# Design review: a minibinder for a Streptomyces RelE/ParE toxin

An arginine near the start of the target's first strand lends a long, charged side chain to a site otherwise rich in small residues, with more arginines on its far side. The target is a type II toxin-antitoxin system RelE/ParE family toxin from Streptomyces, and the binder has 92 residues.

Target sequence: MTMRIAYTPAADAELRGLTPERRKEFDRDMAVLARAPYGCGSSPVRGERDRRDATVANIAFITYLVSEAVLTVTVVKAVRLP

Starting binder: QLDEKERVVGIFILAEEGKIELYLLVEDEDGNWRLIRYAVIDNKLGSYDLVVKGNRLKVTLRSKDGKEITAEAEVKNPEKNKKELERILKKQ

In silico complex, binder last:
């Protein structure tokens, strides 16, 4: 099952702070995450299966939603790591 | 907002501590996606209505102070989208 990745405006704004090189690394690992959005590097938030937290490429901590109805991984929050 | 060449292909709800944000996933004629924050309810949710007709999902949210927000999307799996939203909204 192939899911597309979407970003909220807030997540986009945070990720625009990445250099092009780091954004490329982030995007590569996001593609991996989207192929297995419930994988072992991902944790449910407040017991919700489809609302998840993960660290991507040691670049950013993200919270995302998984929708099987729309086939999306939607990043709703991102915090760049130092 | 939306122009005639854009269509809503998904509806998402983010609910956190008395605040409900409704997002629309919009697809343009080239197949590019963008998310827009369509509405925010930061006074308690009063009621909601989720209607599926054909391939369309219609979402109505009503705040306790009487504000009403309506959104509609063409979704490949509208019953599943409705079910996803119900899981979130019934906890509010």
């Amino acid at each position: 099952m192939t899911m597309r990745i979407a970003y909220t405006p807030a997540a986009d704004a945070e990720l625009r702070g990445l250099t092009p090189e780091r954004r490329k690394e982030f995007d590569r690992d996001m593609a991996v995450l989207a192929r297995a959005p419930y994988g072992c590097g991902s944790s449910p938030v407040r017991g919700e299966r489809d609302r998840r937290d993960a660290t991507v490429a040691n670049i950013a901590f993200i919270t995302y939603l998984v929708s099987e109805a729309v086939l999306t991984v939607t990043v709703v929050k991102a915090v760049r790591l130092p | 907002q939306l122009d005639e060449k854009e269509r809503v292909v998904g509806i998402f709800i983010l609910a956190e501590e008395g605040k409900i944000e409704l997002y629309l996933l919009v697809e343009d004629e080239d197949g590019n996606w963008r998310l827009i924050r369509y509405a925010v309810i930061d006074n308690k949710l009063g009621s909601y209505d989720l209607v599926v007709k054909g391939n369309r999902l219609k979402v109505t949210l009503r705040s306790k102070d009487g504000k009403e927000i309506t959104a509609e999307a063409e979704v490949k799996n509208p019953e599943k989208n409705k079910k996803e939203l119900e899981r979130i909204l019934k906890k509010q």

All structures and outcomes here are computed, not measured. Each candidate is built on and compared with the reference, the best design so far. Swaps are always in the binder, and the contacts named for a binder residue are on the target.

## The target's first strand and the Thr8 loop

The first candidate swaps Trp33 to Leu and Asn81 to Thr. Trp33 lies against Arg4 and Thr72, while Asn81, in the binder's helix, meets Ala69. In a word, the prediction is better, and this becomes the reference. Leu33 keeps Arg4 and Thr81 only grazes Ala69, but the binder's Glu27 gains a salt bridge to Arg4 and its Asn77 a hydrogen bond to the Ala69 backbone. Removing the bulky ring may let these form, though neither swap is tested alone.

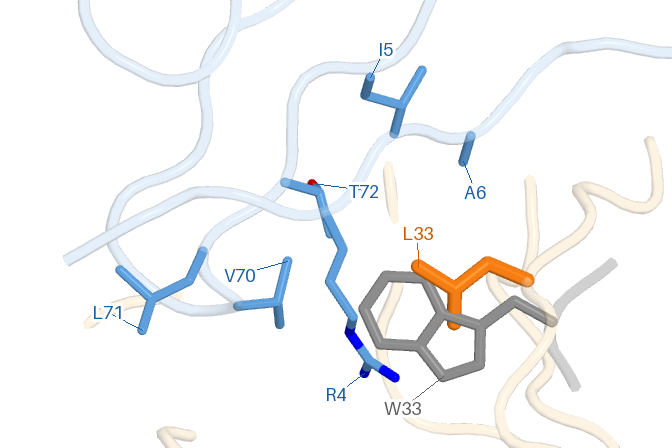
Trp33 to Leu near target Arg4, Ala6 and Thr72, with the old side chain gray, the new one orange and the target blue. In every panel, a dashed line is a polar contact in that particular model; the text goes by what most predictions agree on, which may be fewer bonds.

Next come Tyr23 to Val and Arg34 to Trp. Tyr23 rests on Thr8, and Arg34 has no lasting contact. Predicted binding worsens sharply. Neither new residue engages the target, so valine may be too short to reach Thr8, with tryptophan's share unclear.

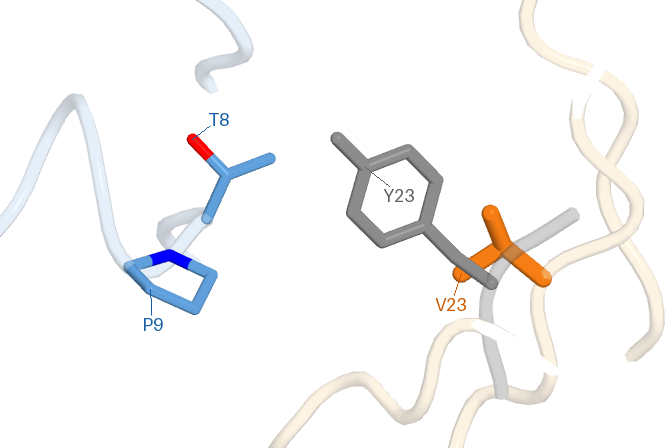
Tyr23 to Val beside target Thr8 and Pro9.

Leu25 to Phe and Glu27 to Asn alter the binder's second strand, where Leu25 skims Ala6, Val70 and Thr72, and Glu27 pairs with Arg4. This binder is predicted to underperform the reference. Phe25 sits more firmly on the same residues, but Asn27 offers Arg4 only a neutral hydrogen bond. The lost charge pairing may outweigh the added packing.

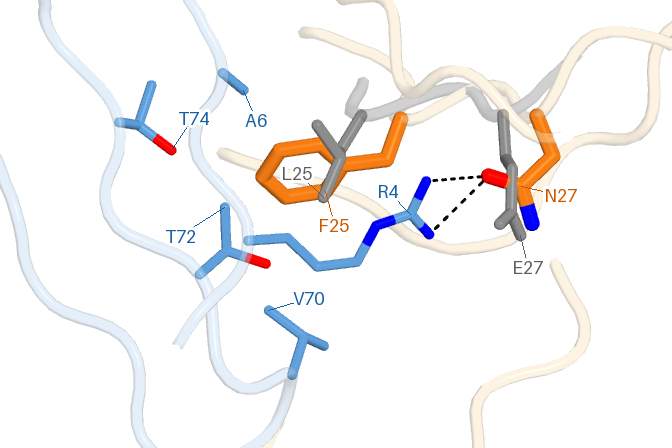
Leu25 to Phe and Glu27 to Asn, with target Arg4, Ala6, Val70 and Thr72.

Another candidate joins Leu35 to Val with Glu84 to Met. Leu35 covers Tyr7, Thr8 and Thr74, while Glu84 hydrogen-bonds to Ser67 and the backbone of Glu68 and Ala69. The computed verdict is worse. Val35 trades Thr74 for Ala6, and Met84 only brushes Ser67. The likelier cost is at 84, since methionine cannot replace a carboxylate's hydrogen bonds.

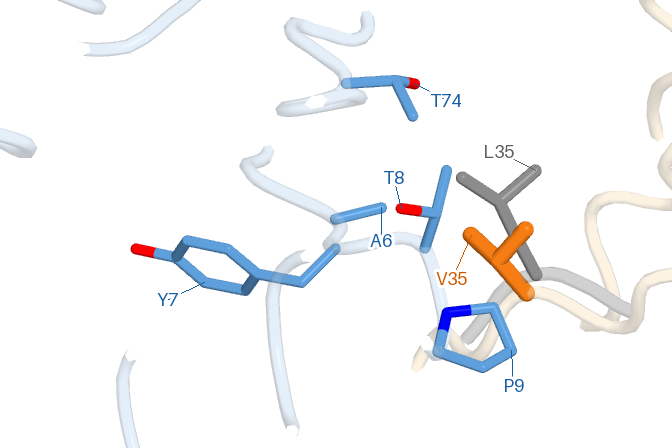
Leu35 to Val, with target Ala6, Tyr7, Thr8 and Thr74.

Leu25 to Arg is paired with Arg34 to Trp. The leucine lightly touches Ala6, Val70 and Thr72, and Arg34 has no regular partner. Modelled binding falls steeply. No reliable bound arrangement emerges, so contacts cannot explain the result, though a positive charge plausibly suits this largely nonpolar patch poorly.

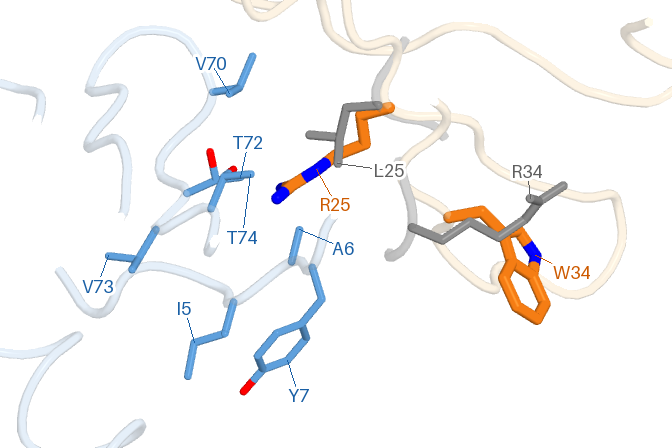
Leu25 to Arg and Arg34 to Trp, laid onto the earlier design's pose near target Ala6, Tyr7, Val70 and Thr72.

Tyr23 to Asn and Arg87 to Phe replace the residue on Thr8 and a helix residue just within reach of Asp50. The candidate is expected to trail the reference. Neither replacement holds a contact, and the binder's Leu35 loses Tyr7. Shortening position 23 may again matter, as may removing a positive charge near Asp50.

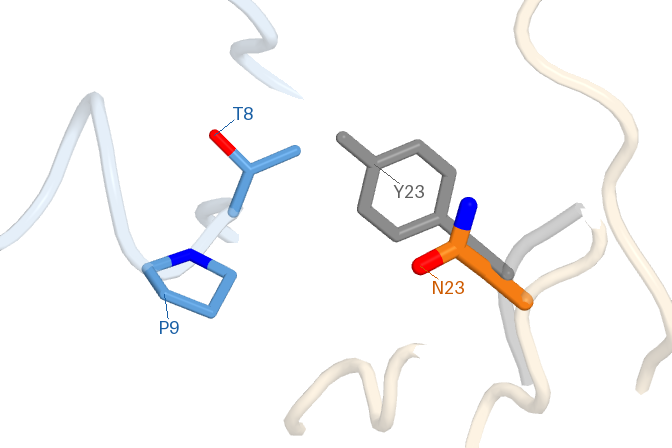
Tyr23 to Asn beside target Thr8 and Pro9.

## The sheet face and its flanking arginines

In the binder's first strand, Phe12 to Pro accompanies Glu16 to Lys. Phe12 spans Ser67, Val70 and Thr74, and Glu16 forms salt bridges with Arg46 and Arg51. The prediction comes out worse. Pro12 makes only glancing contact with Leu65 and Thr74, and Lys16 puts a like charge beside Arg51. Both probably cost something, although the binder's Glu17 picks up Arg46.

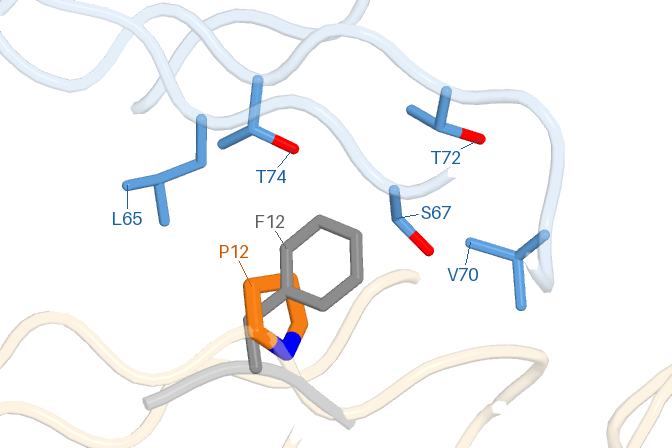
Phe12 to Pro, with target Leu65, Ser67, Val70 and Thr74.

Glu27 to Gly and Leu35 to Ile change Arg4's salt-bridge partner and the residue over Tyr7, Thr8 and Thr74. Predicted binding drops substantially. Ile35 extends its contacts to Ala6 and Pro9, but Gly27 offers Arg4 nothing, and the binder's Asn77 leaves Ala69. The missing acid is a likely cause, and glycine may also loosen the strand.

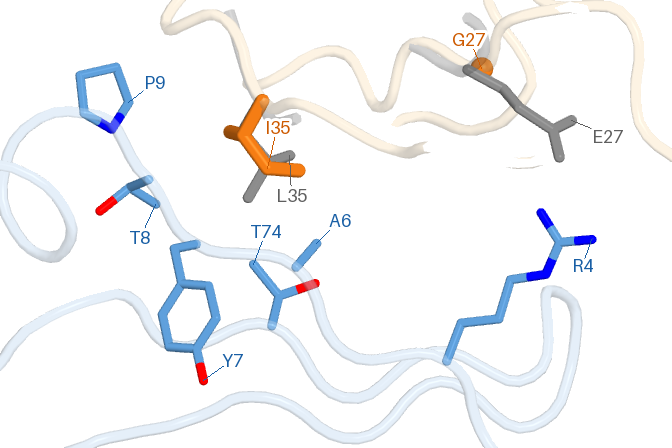
Glu27 to Gly and Leu35 to Ile, with target Arg4, Tyr7, Thr8 and Thr74.

Phe12 to Lys comes with Thr81 to Asn. The ring lies across Ser67, Val70 and Thr74, and the threonine grazes Ala69. This binder is predicted to fall far short of the reference. Lys12 retains only Thr74, and Asn81 remains marginal, while the binder's Asn77 loses Ala69. A flexible, charged chain seems a poor substitute for a ring on this uncharged surface.

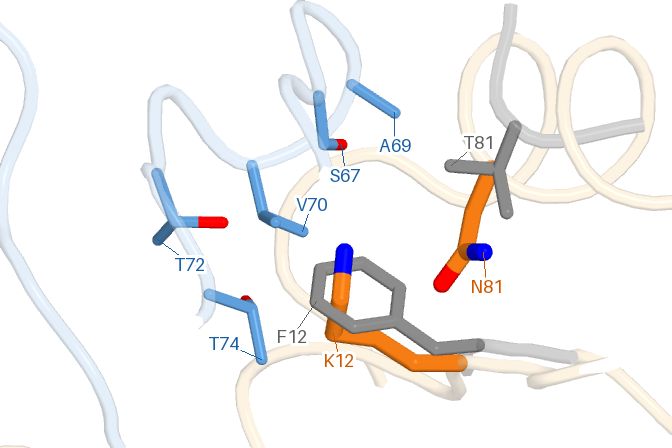
Phe12 to Lys and Thr81 to Asn, with target Ser67, Ala69, Val70 and Thr74.

The following swaps are Leu14 to Ser and Ala73 to Val. Leu14 sits against Val76, while Ala73 makes no sustained contact. The computed result is much worse. Ser14 only skims Arg51 and Val76, suggesting lost hydrophobic packing. Val73 stays off the target, and any effect on the binder's fold is unknown.

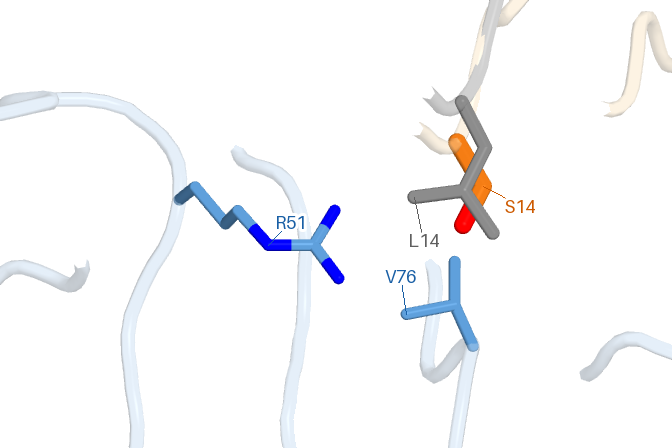
Leu14 to Ser, with target Arg51 and Val76.

Leu35 to Ala and Ile88 to Val shrink the residue over Tyr7, Thr8 and Thr74 and a helix residue with no target partner. Predicted binding improves, and both swaps enter the reference. Ala35 keeps Thr8 and forms a backbone-to-backbone hydrogen bond with Tyr7. Elsewhere in the binder, Phe12 shifts from Ser67 and Val70 to Leu65, and Ala15 regains a backbone hydrogen bond to Arg51. Alanine may let the strands approach more closely than leucine, valine or isoleucine do, though Val88 could contribute without touching the target.

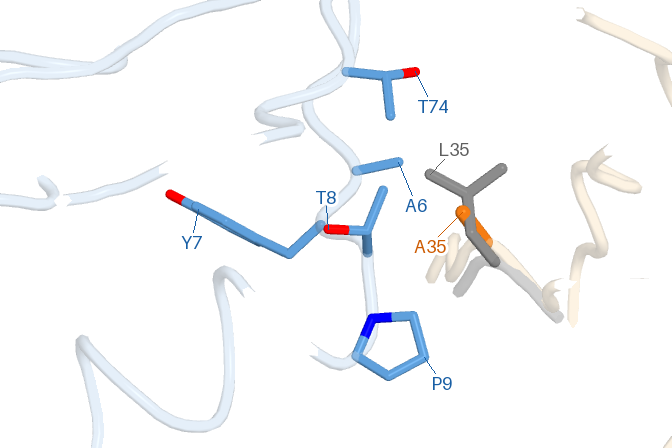
Leu35 to Ala, with target Ala6, Tyr7, Thr8 and Thr74.

Leu14 to Phe and Tyr23 to Thr replace the partners of Val76 and Thr8. The candidate is expected to do far worse than the reference. Phe14 keeps Val76 and adds Arg51, but Thr23 loses Thr8. That echoes the other short residues at 23, although the larger ring at 14 may also fit poorly.

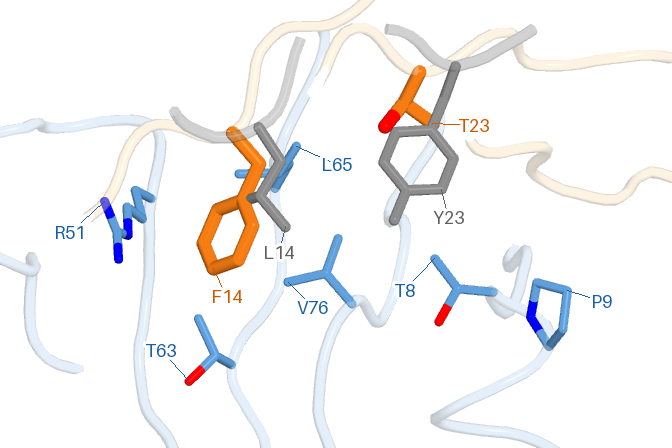
Leu14 to Phe and Tyr23 to Thr, with target Thr8, Arg51 and Val76.

## Around the Ser67 to Val70 turn

Val9 to Ile and Gly10 to Asn change neighbors in the binder's first strand that each brush Val70. The prediction is better, and this candidate becomes the reference. Ile9 stays peripheral, while Asn10 settles against Val70 and the binder's Leu25 leaves it. A side chain at 10 may fill space that glycine leaves empty, but the credit cannot be divided.

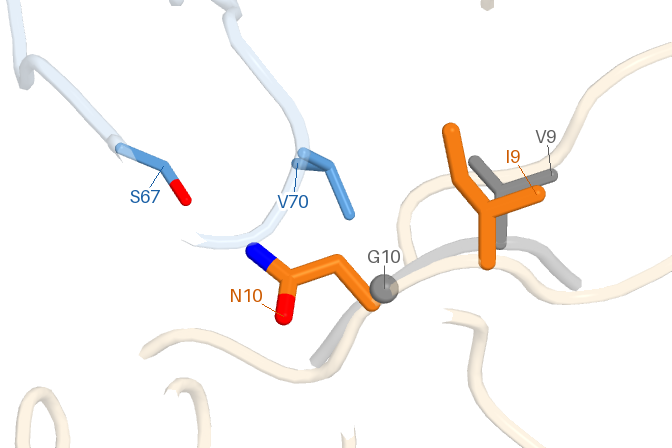
Val9 to Ile and Gly10 to Asn, with target Ser67 and Val70.

Phe12 to Lys and Thr81 to Asn return on this reference, where Phe12 covers Leu65 and Thr74 and Thr81 still grazes Ala69. Modelled binding again declines sharply. Lys12 keeps only Leu65, and Asn81 remains a light contact. Reduced coverage at 12 is again the likelier explanation.

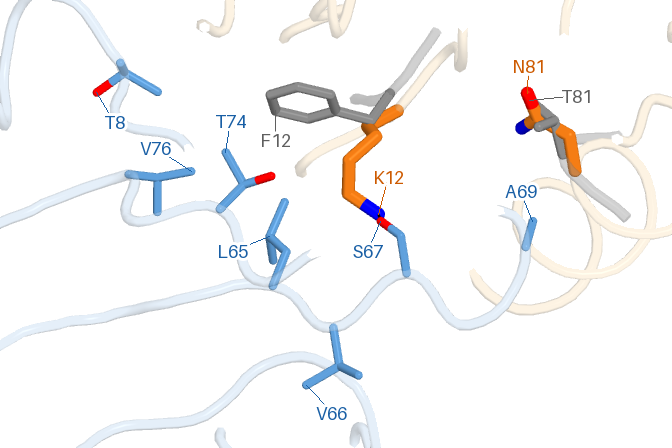
Phe12 to Lys and Thr81 to Asn, with target Leu65, Ala69 and Thr74.

Arg34 to Met is combined with Glu84 to Pro. Arg34 now skims Tyr7, and Glu84 bonds to Ser67, Glu68 and Ala69. This binder is predicted to lag far behind the reference. Met34 still skims Tyr7, but Pro84 loses the target, and the binder's Asn77 and Lys80 leave Ala69. Proline removes the hydrogen bonds and probably distorts the helix.

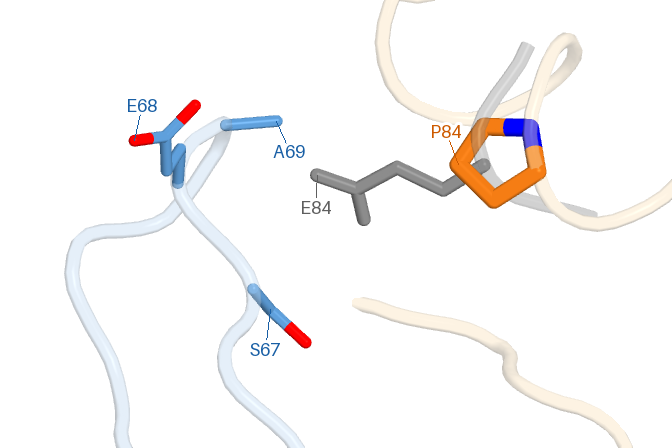
Glu84 to Pro, with target Ser67, Glu68 and Ala69.

Ala15 to Asp and Glu84 to Tyr alter a residue with backbone hydrogen bonds to Arg46 and Arg51, and the glutamate holding the turn. The computed outcome is much worse. Asp15 keeps only the Arg46 bond, with no salt bridge, and Tyr84 leans on Leu65 instead of the turn. Nonpolar contact apparently does not repay the lost hydrogen bonds.

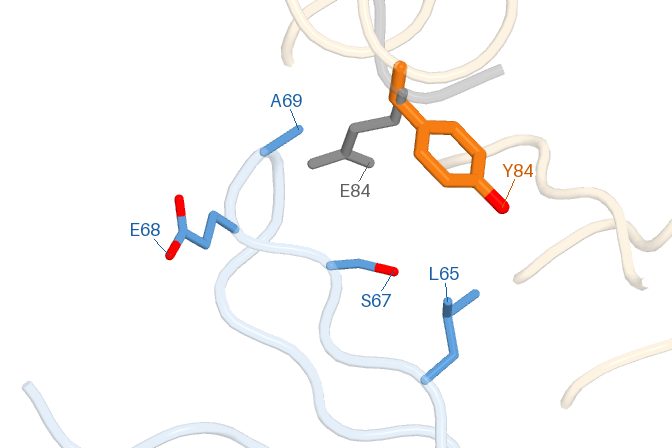
Glu84 to Tyr, with target Leu65, Ser67, Glu68 and Ala69.

## What the target wants

The best design carries Val9 to Ile, Gly10 to Asn, Trp33 to Leu, Leu35 to Ala, Asn81 to Thr and Ile88 to Val. It is predicted to bind far better than the start, with a confidently modelled interface.

Final binder: QLDEKERVINIFILAEEGKIELYLLVEDEDGNLRAIRYAVIDNKLGSYDLVVKGNRLKVTLRSKDGKEITAEAEVKNPEKTKKELERVLKKQ

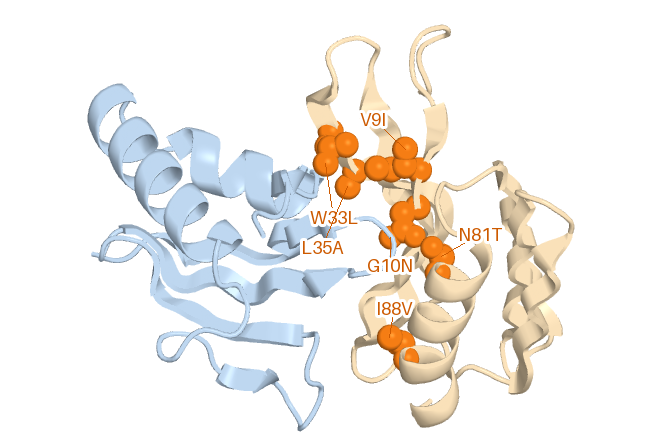
The final complex, with the target pale blue, the binder pale orange and the side chains that differ from the start as orange spheres.

Because swaps come in pairs, preferences at single positions are inferences. The predictions favor binder acids facing the target's arginines, with Glu27 at Arg4 and Glu16 at Arg51, and Glu84 hydrogen-bonding to Ser67 and the backbone beyond it. Between these polar contacts they favor Phe12 over Leu65 and Thr74, Leu14 on Val76, Leu25 near Thr72, Tyr23 reaching Thr8 and Asn10 against Val70. Along the target's first strand, less bulk appears to help, with leucine at 33 and alanine at 35.

The predictions argue against positive charge at binder positions 12, 16 and 25, short side chains at 23, and giving up the glutamate at 27 or 84. Arg34 is also worth keeping: it has little contact with the target, yet every candidate replacing it is predicted to fare far worse.